# Fitting a nanobody to a CENP-V/GFA domain protein

How do you grip a loop-rich surface where leucines and prolines sit among exposed backbone groups and charged side chains? Nonpolar patches need covering, while any polar group buried along the way needs a partner to replace water. That was the problem posed by this CENP-V/GFA domain-containing protein from Pseudomonadota.

Target sequence: MRDSYEGGCHCGALRYRIQGPLTDVAHCHCSVCRRVSGGLLITWLTVNCDDFQWLSGTPQRYDSSASCVRYFCSRCGAHVALTTDLSPQSIDVTVTTLDQPELAPPNRHIWIDSRLSWLHLDEQLPEEHGETL

Starting nanobody: QLQLVESGGGLVQPGGSLRLSCEASGFTFSSLYMYWYRQAPGKQRELVAFITNVGPTLYADSVKGRFTISRDNAKNTVYLQMNSLRPEDTAIYYCVTYTGKIKRLKQYWGKGTPVTVSS

Predicted complex (target, then binder):
Amino acid sequence: MRDSYEGGCHCGALRYRIQGPLTDVAHCHCSVCRRVSGGLLITWLTVNCDDFQWLSGTPQRYDSSASCVRYFCSRCGAHVALTTDLSPQSIDVTVTTLDQPELAPPNRHIWIDSRLSWLHLDEQLPEEHGETL
Amino acid sequence: QLQLVESGGGLVQPGGSLRLSCEASGFTFSSLYMYWYRQAPGKQRELVAFITNVGPTLYADSVKGRFTISRDNAKNTVYLQMNSLRPEDTAIYYCVTYTGKIKRLKQYWGKGTPVTVSS
């Protein structure tokens, strides 16, 4: 039996379900993630596409590059998910949109050189220059 | 070699307590989420509890308030304190962890420790 977890946007228009485990989690510091979210970074939980299901709503798509599609709530603006042609069998889910985000702490940093210099980080986590897929 | 070894199971009367331990060797333990699963005879394995690498926990509804998962990173050990035990808690209890990124995820199981709750 695989464990099931739910999440969604702030306003409730988008809901999703994922099936665990919740162990592939990274803080992404890249400038695109910062700009599209308006945040300091995005924390991604990566799951197989077969383990992800939209329960309600249709997300707005944004093609942030030739290979990358980001998914938002068109009503409240929450950035919920990302897919990439570079990893076509997986989907990245924004950890802070989980109903219980405390269950998916990051275990690494990616794109570390793009971090904001004044942001204090968990220095014990492994750091990647880019992203190893 | 990577290994998970459970201990602490046994026979106990309803209402009693047991403390399970699982020692992990060959892992970078402080980076792992640690899981307890159980399997009763004739039933599917079910998640009992897990603890993240940094402390947050999740419990199955059937054990909330009775079981407590904890970890000691200095000893590379995860624990399951089981209180107010019931006959339906009878099962083999397994320590589980996962390593790697989703494409190369590896799952490790201990051999299990049997728990029997009966009068």

All structures and binding outcomes here were computed, with no measurements behind them. A script chose the substitutions, applying each set to the current lead. Numbering runs sequentially along each chain, without an antibody scheme.

## Lys103Arg

The Lys103Arg design gained predicted binding strength over the starting nanobody. In CDR3, lysine had only grazed target Leu86, Ser87 and Leu133. Arginine hydrogen-bonded to the Leu86 backbone and lay against Leu133, plausibly because its flat guanidinium group can both donate bonds and cover a surface.

Elsewhere, binder Tyr35 gained a bond to the target's Leu22 backbone and binder Leu105 met target Thr23, while binder Ile102 lost its packing against target Asp24. This design became the current lead.

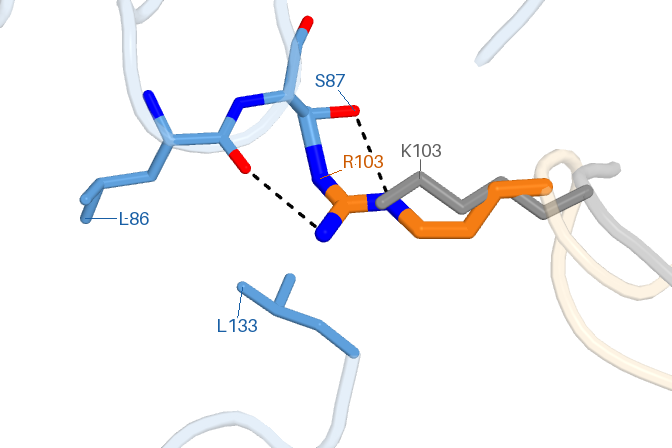
Lys103Arg, with the old side chain gray, the new one orange, and target Leu86, Ser87 and Leu133 blue. Only one of the repeated predictions is pictured each time, with dashes for its possible hydrogen bonds; the description keeps to bonds found in a majority of the models.

## Ser31Ile and Leu58Asp

As I read the prediction, Ser31Ile with Leu58Asp was a gain for binding. In CDR1, serine had brushed target Asn107, whereas isoleucine found a nonpolar partner in target Pro126. In CDR2, aspartate kept leucine's contact with target Leu103, though binder Phe50 lost contact with target Tyr5. The new hydrophobic contact may have helped, but neither substitution was tested alone. Both were carried forward.

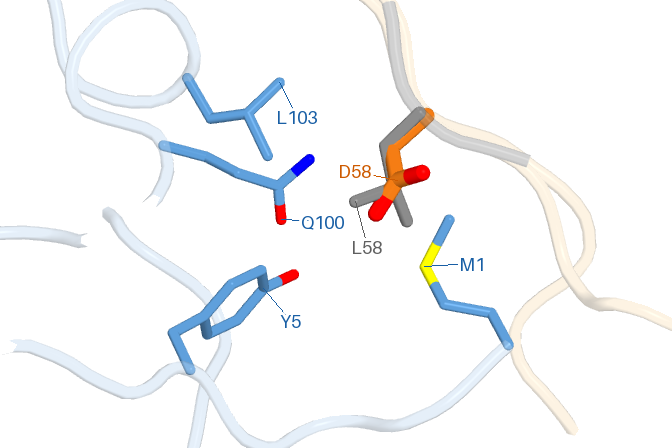
Leu58Asp with target Met1, Tyr5, Gln100 and Leu103.

## Ile102Tyr

For Ile102Tyr, modelled binding held about level. This CDR3 position kept its backbone hydrogen bond to target Asp24 and its packing against target Thr46 and Val47. Tyrosine also reached target Ser90 and hydrogen-bonded to target Asn48, while binder Arg103 settled against target Ser87. The cost of stripping water from polar groups may have offset the extra contacts. The lead kept isoleucine.

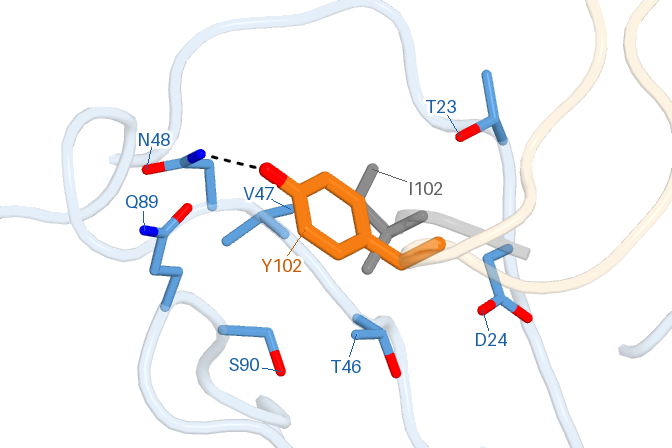
Ile102Tyr with target Asp24, Thr46, Val47, Asn48 and Ser90.

## Thr57Phe

Given Thr57Phe, the model expected diminished binding. Both side chains at this CDR2 position merely skimmed target Leu103, so the contacts did not explain the loss. Threonine stayed.

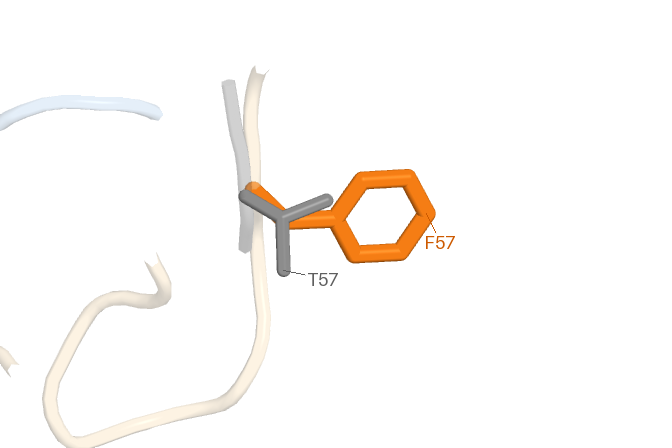
Thr57Phe, with no target residue close enough to draw.

## Tyr35Pro

The Tyr35Pro design lost much predicted strength against the current lead. This CDR1 tyrosine had rested on target Pro21 and hydrogen-bonded to the target's Leu22 backbone; proline made no lasting contact. Binder Tyr33 also shifted toward target Pro21 and Thr23, giving up Leu22 and Pro105. Proline lacks a backbone NH, so it may have distorted the strand as well. It was dropped.

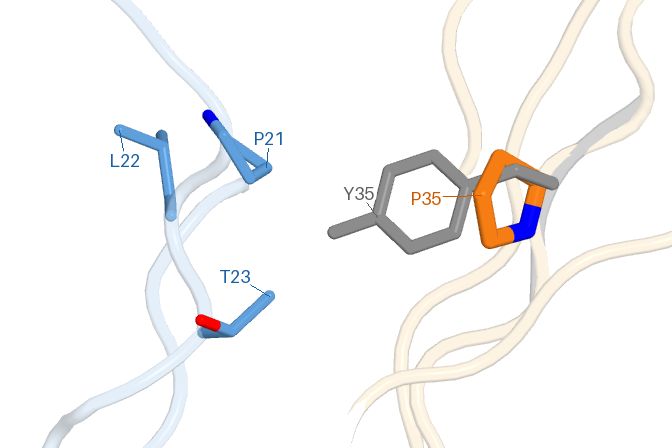
Tyr35Pro with target Pro21, Leu22 and Thr23.

## Tyr33Met and Thr52Ile

I read Tyr33Met with Thr52Ile as a large loss for predicted binding. In the lead, CDR1 Tyr33 touched target Leu22 and Pro105 and hydrogen-bonded to the latter's backbone, while CDR2 Thr52 fitted against target Leu103 and Pro105. The new design could not be placed reliably, and this pair alone could not apportion the blame. Neither was kept.

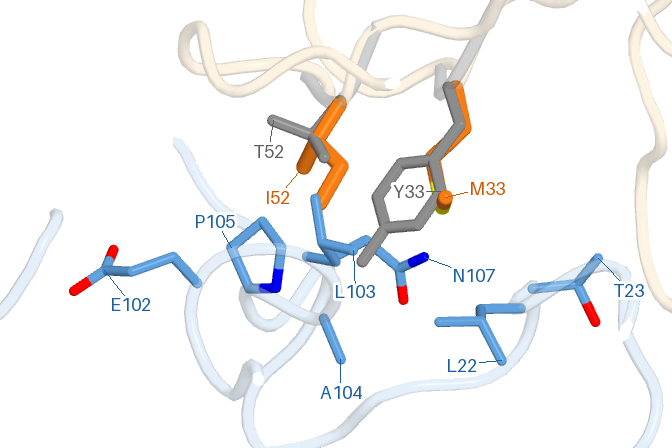
Tyr33Met and Thr52Ile laid onto the earlier design's pose, with target Leu22, Leu103 and Pro105.

## Lys101Gln

With Lys101Gln, computed binding stayed about the same. The CDR3 lysine had formed a salt bridge with target Glu128 and a hydrogen bond to the target's Thr132 backbone, but sat near the positive target Arg108. Glutamine simply lay against target Asp24 and Arg108. Losing attraction and repulsion together may have evened out, and lysine remained.

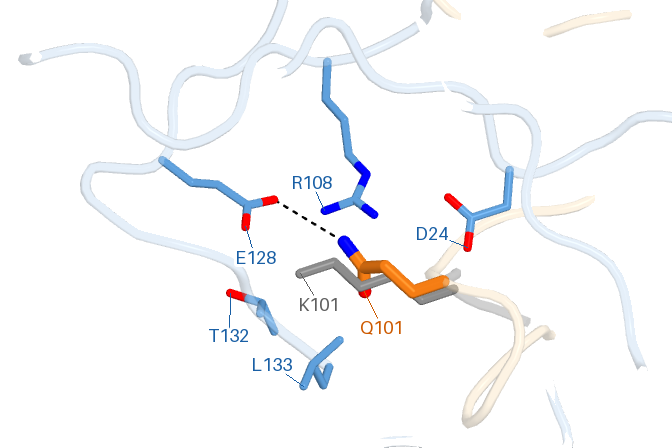
Lys101Gln with target Asp24, Arg108, Glu128 and Thr132.

## Asp58Pro and Tyr98Leu

Given Asp58Pro and Tyr98Leu, the model expected far weaker binding. Binder Asp58 had contacted target Leu103, and Tyr98 in CDR3 had covered target Pro21 and Thr23. No dependable arrangement emerged afterward. Backbone strain from proline, loss of the aromatic surface, or both could have been responsible. The pair was discarded.

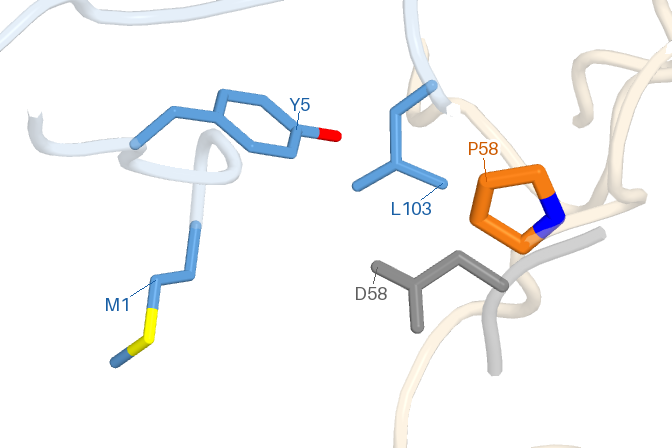
Asp58Pro with target Met1, Tyr5 and Leu103.

## Thr52Ile

The modelled interaction weakened sharply with Thr52Ile alone. Threonine had nestled against target Leu103 and Pro105, whereas isoleucine left the binding geometry uncertain. Replacing a hydroxyl with an ethyl group may have overfilled a tight space or removed a useful polar group. This substitution could therefore have accounted for the earlier loss alongside Tyr33Met, although that did not clear methionine. Threonine stayed.

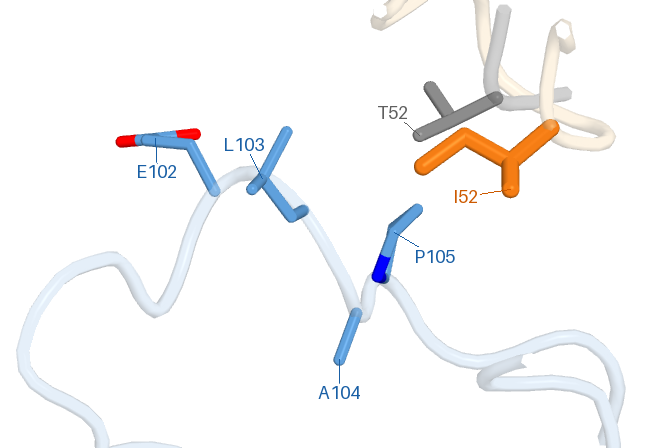
Thr52Ile with target Glu102, Leu103, Ala104 and Pro105.

## Phe50Val and Arg103Gly

The way I see it, Phe50Val with Arg103Gly was a major predicted loss. In the current lead, CDR2 Phe50 leaned on target Leu103, while binder Arg103 by now only grazed target Leu86, Ser87 and Leu133. With both shortened, the model found no convincing placement. Lost packing or a floppier CDR3 could explain that, and neither substitution was retained.

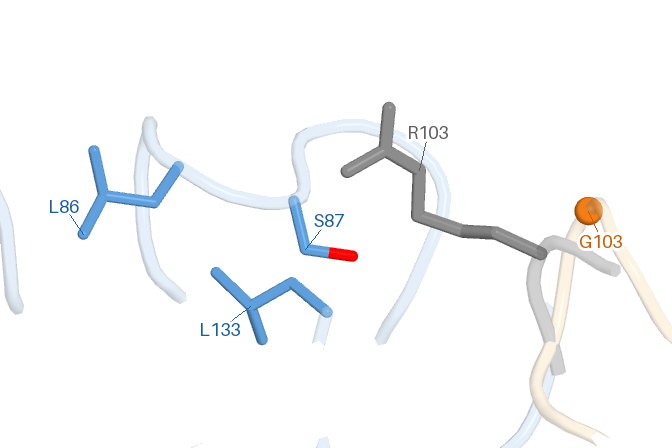
Arg103Gly with target Leu86, Ser87 and Leu133.

## Arg104Lys

For Arg104Lys, predicted binding held. This CDR3 arginine had no persistent target contact in the current lead, and lysine only brushed target Leu133. Keeping the charge at a loosely engaged position presumably disturbed little. The lead was unchanged.

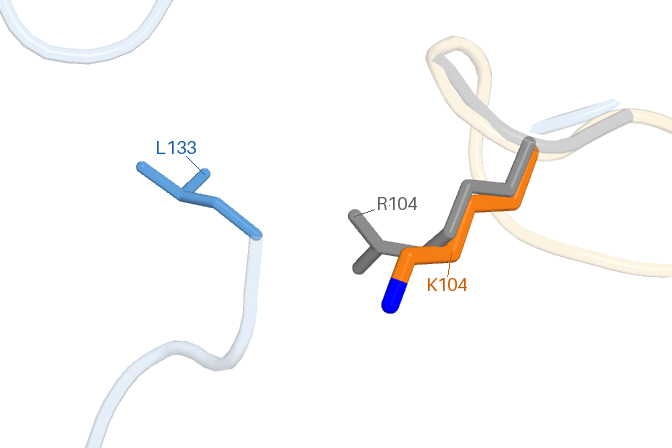
Arg104Lys with target Leu133.

## Pro56Ile

With Pro56Ile, the model anticipated poorer binding. Both residues at this CDR2 position contacted target Glu102, but the substitution cost binder Asp58 its packing against target Leu103. Proline's rigid ring may have held the loop in a useful shape, and it stayed.

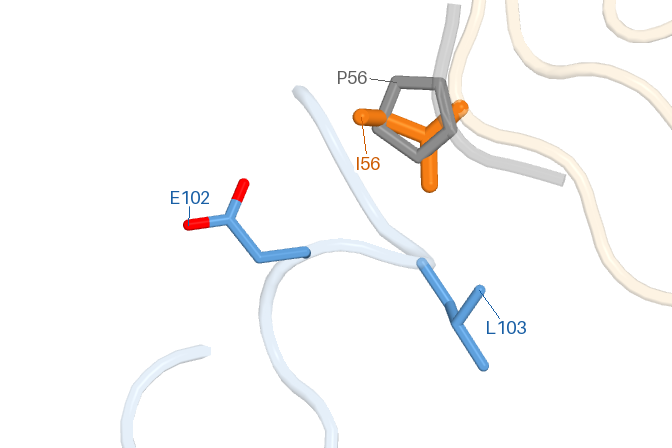
Pro56Ile with target Glu102 and Leu103.

## Tyr33Asp

The Tyr33Asp design fell far below the current lead in predicted strength. Tyrosine had spanned target Leu22 and Pro105; with aspartate, the complex could not be modelled confidently. A short carboxylate seems ill suited here, since it can neither cover nonpolar side chains nor donate a bond to a backbone carbonyl. It was rejected.

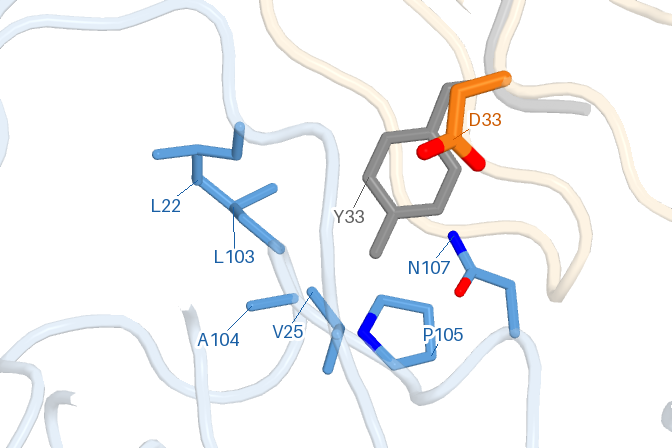
Tyr33Asp laid onto the earlier design's pose, with target Leu22, Val25 and Pro105.

## Tyr33Ile

To my eye, Tyr33Ile was a loss for modelled binding, though milder than with aspartate. Isoleucine scarcely reached target Leu22 and gave up target Pro105. Binder Tyr35 and Asn53 lost their bonds to the target backbone at Leu22 and Pro106, respectively, and binder Leu105 left target Thr23, although binder Ile102 regained packing against target Asp24. Hydrophobicity apparently could not replace tyrosine's reach and hydroxyl, so tyrosine remained.

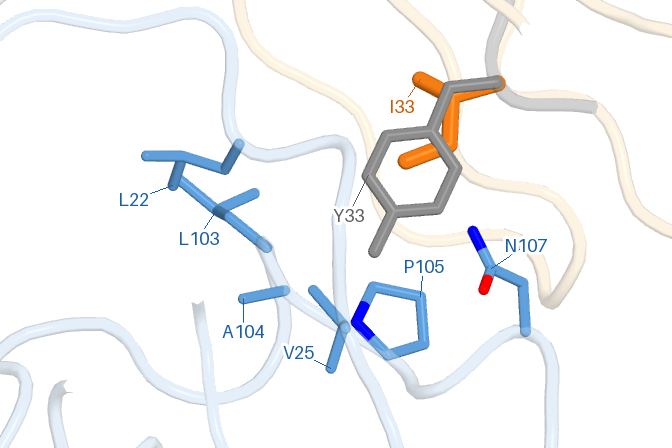
Tyr33Ile with target Leu22, Val25 and Pro105.

## Tyr33Met and Lys101His

For Tyr33Met with Lys101His, computed binding worsened greatly. Methionine only skimmed target Leu22 and Leu103, and the surrounding contacts changed as they had with Tyr33Ile. Histidine kept contact with target Arg108 and Thr132, including the backbone bond, but lost the salt bridge to target Glu128. Because Lys101Gln had been tolerated, I suspect the missing tyrosine, though neither substitution was isolated. Both were dropped.

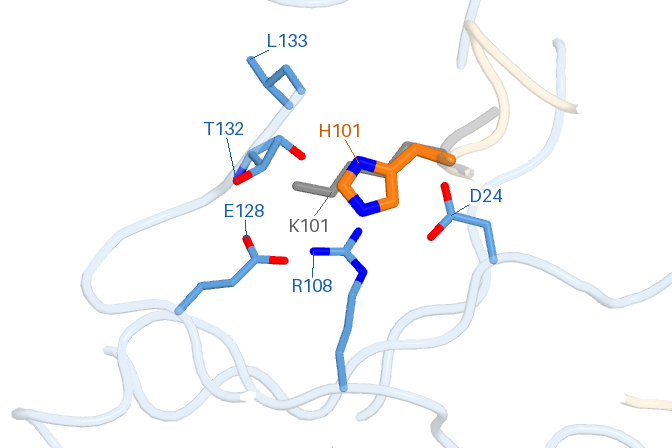
Lys101His with target Asp24, Arg108, Glu128 and Thr132.

## Phe50Trp

Given Phe50Trp, the model expected essentially unaltered binding. Tryptophan preserved phenylalanine's contact with target Leu103, extended to target Leu22 and Tyr5, and hydrogen-bonded to the latter. There appeared to be room for a larger ring but no net reward, so phenylalanine stayed.

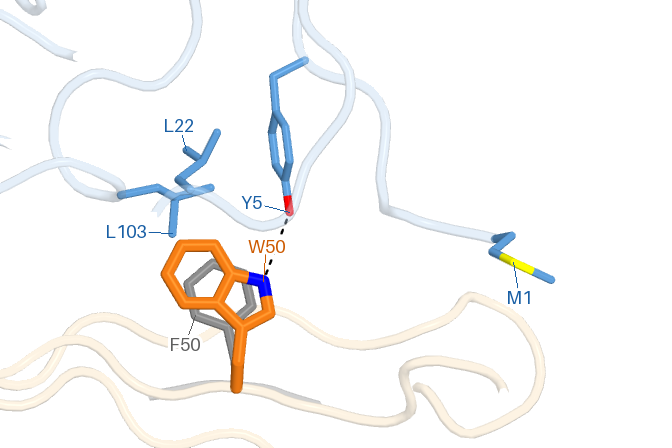
Phe50Trp with target Met1, Tyr5, Leu22 and Leu103.

## Leu105Gln

The predicted interaction of the Leu105Gln design gained strength over the current lead. In CDR3, leucine had pressed against target Thr23, whereas glutamine hydrogen-bonded to it. An amide probably suited threonine's hydroxyl better than a hydrocarbon did. This design became the current lead.

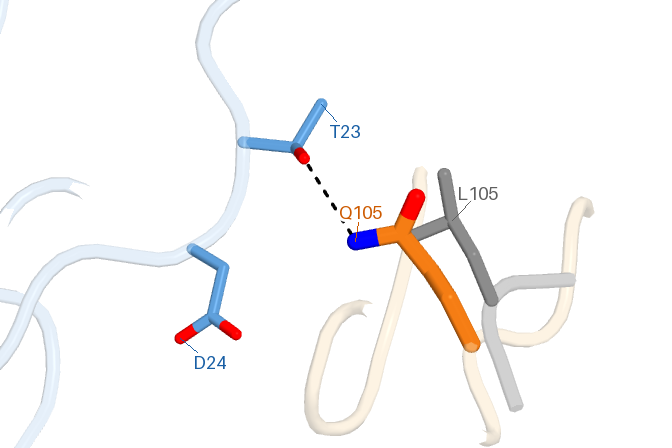
Leu105Gln with target Thr23 and Asp24.

## Thr57Asn and Arg104Tyr

I would call Thr57Asn with Arg104Tyr a non-event for predicted binding. Asparagine, like threonine, hardly reached target Leu103. In this lead, binder Arg104 hydrogen-bonded to the target's Leu133 backbone, and tyrosine traded that bond for packing against the same residue, perhaps an even exchange. Neither was adopted.

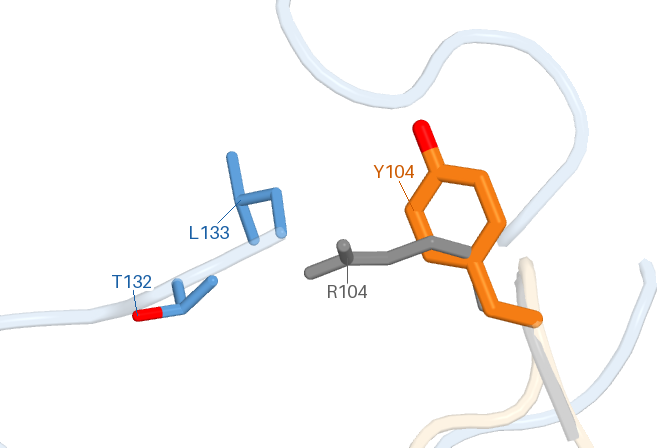
Arg104Tyr with target Thr132 and Leu133.

## What this target wants from a binder

The best design combined Ser31Ile, Leu58Asp, Lys103Arg and Leu105Gln. Its predicted binding was far better than the starting nanobody's, and its interface was modelled confidently.

Final sequence: QLQLVESGGGLVQPGGSLRLSCEASGFTFSILYMYWYRQAPGKQRELVAFITNVGPTDYADSVKGRFTISRDNAKNTVYLQMNSLRPEDTAIYYCVTYTGKIRRQKQYWGKGTPVTVSS

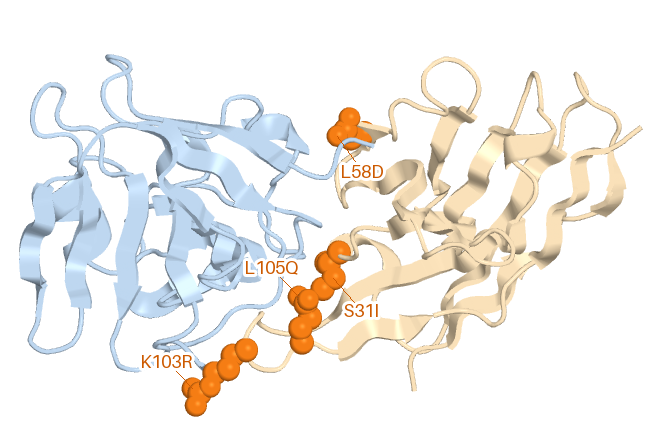
The final complex, with the target pale blue, the binder pale orange, and side chains that differ from the start as orange spheres.

The predictions favored tyrosines at binder positions 33 and 35, whose rings covered target Pro21, Leu22 and Pro105 while they hydrogen-bonded to the target backbone. They also favored small, polar Thr52 and rigid Pro56 in CDR2. Binder Tyr98 and the backbone at position 102 supplied further contacts, though their contributions were never isolated.

Around that core, the model preferred polar partners: binder Arg103 for the target's Leu86 backbone and binder Gln105 for target Thr23. Binder Ile31 and Asp58 were favored as a pair, ending up against target Pro126 and hydrogen-bonded to target Tyr5, respectively.

Binder positions 50, 101, 102 and 104 tolerated some change, but extra contacts alone did not raise predicted affinity. The predictions argued against replacing either core tyrosine, putting isoleucine at 52 or 56, or putting phenylalanine at 57.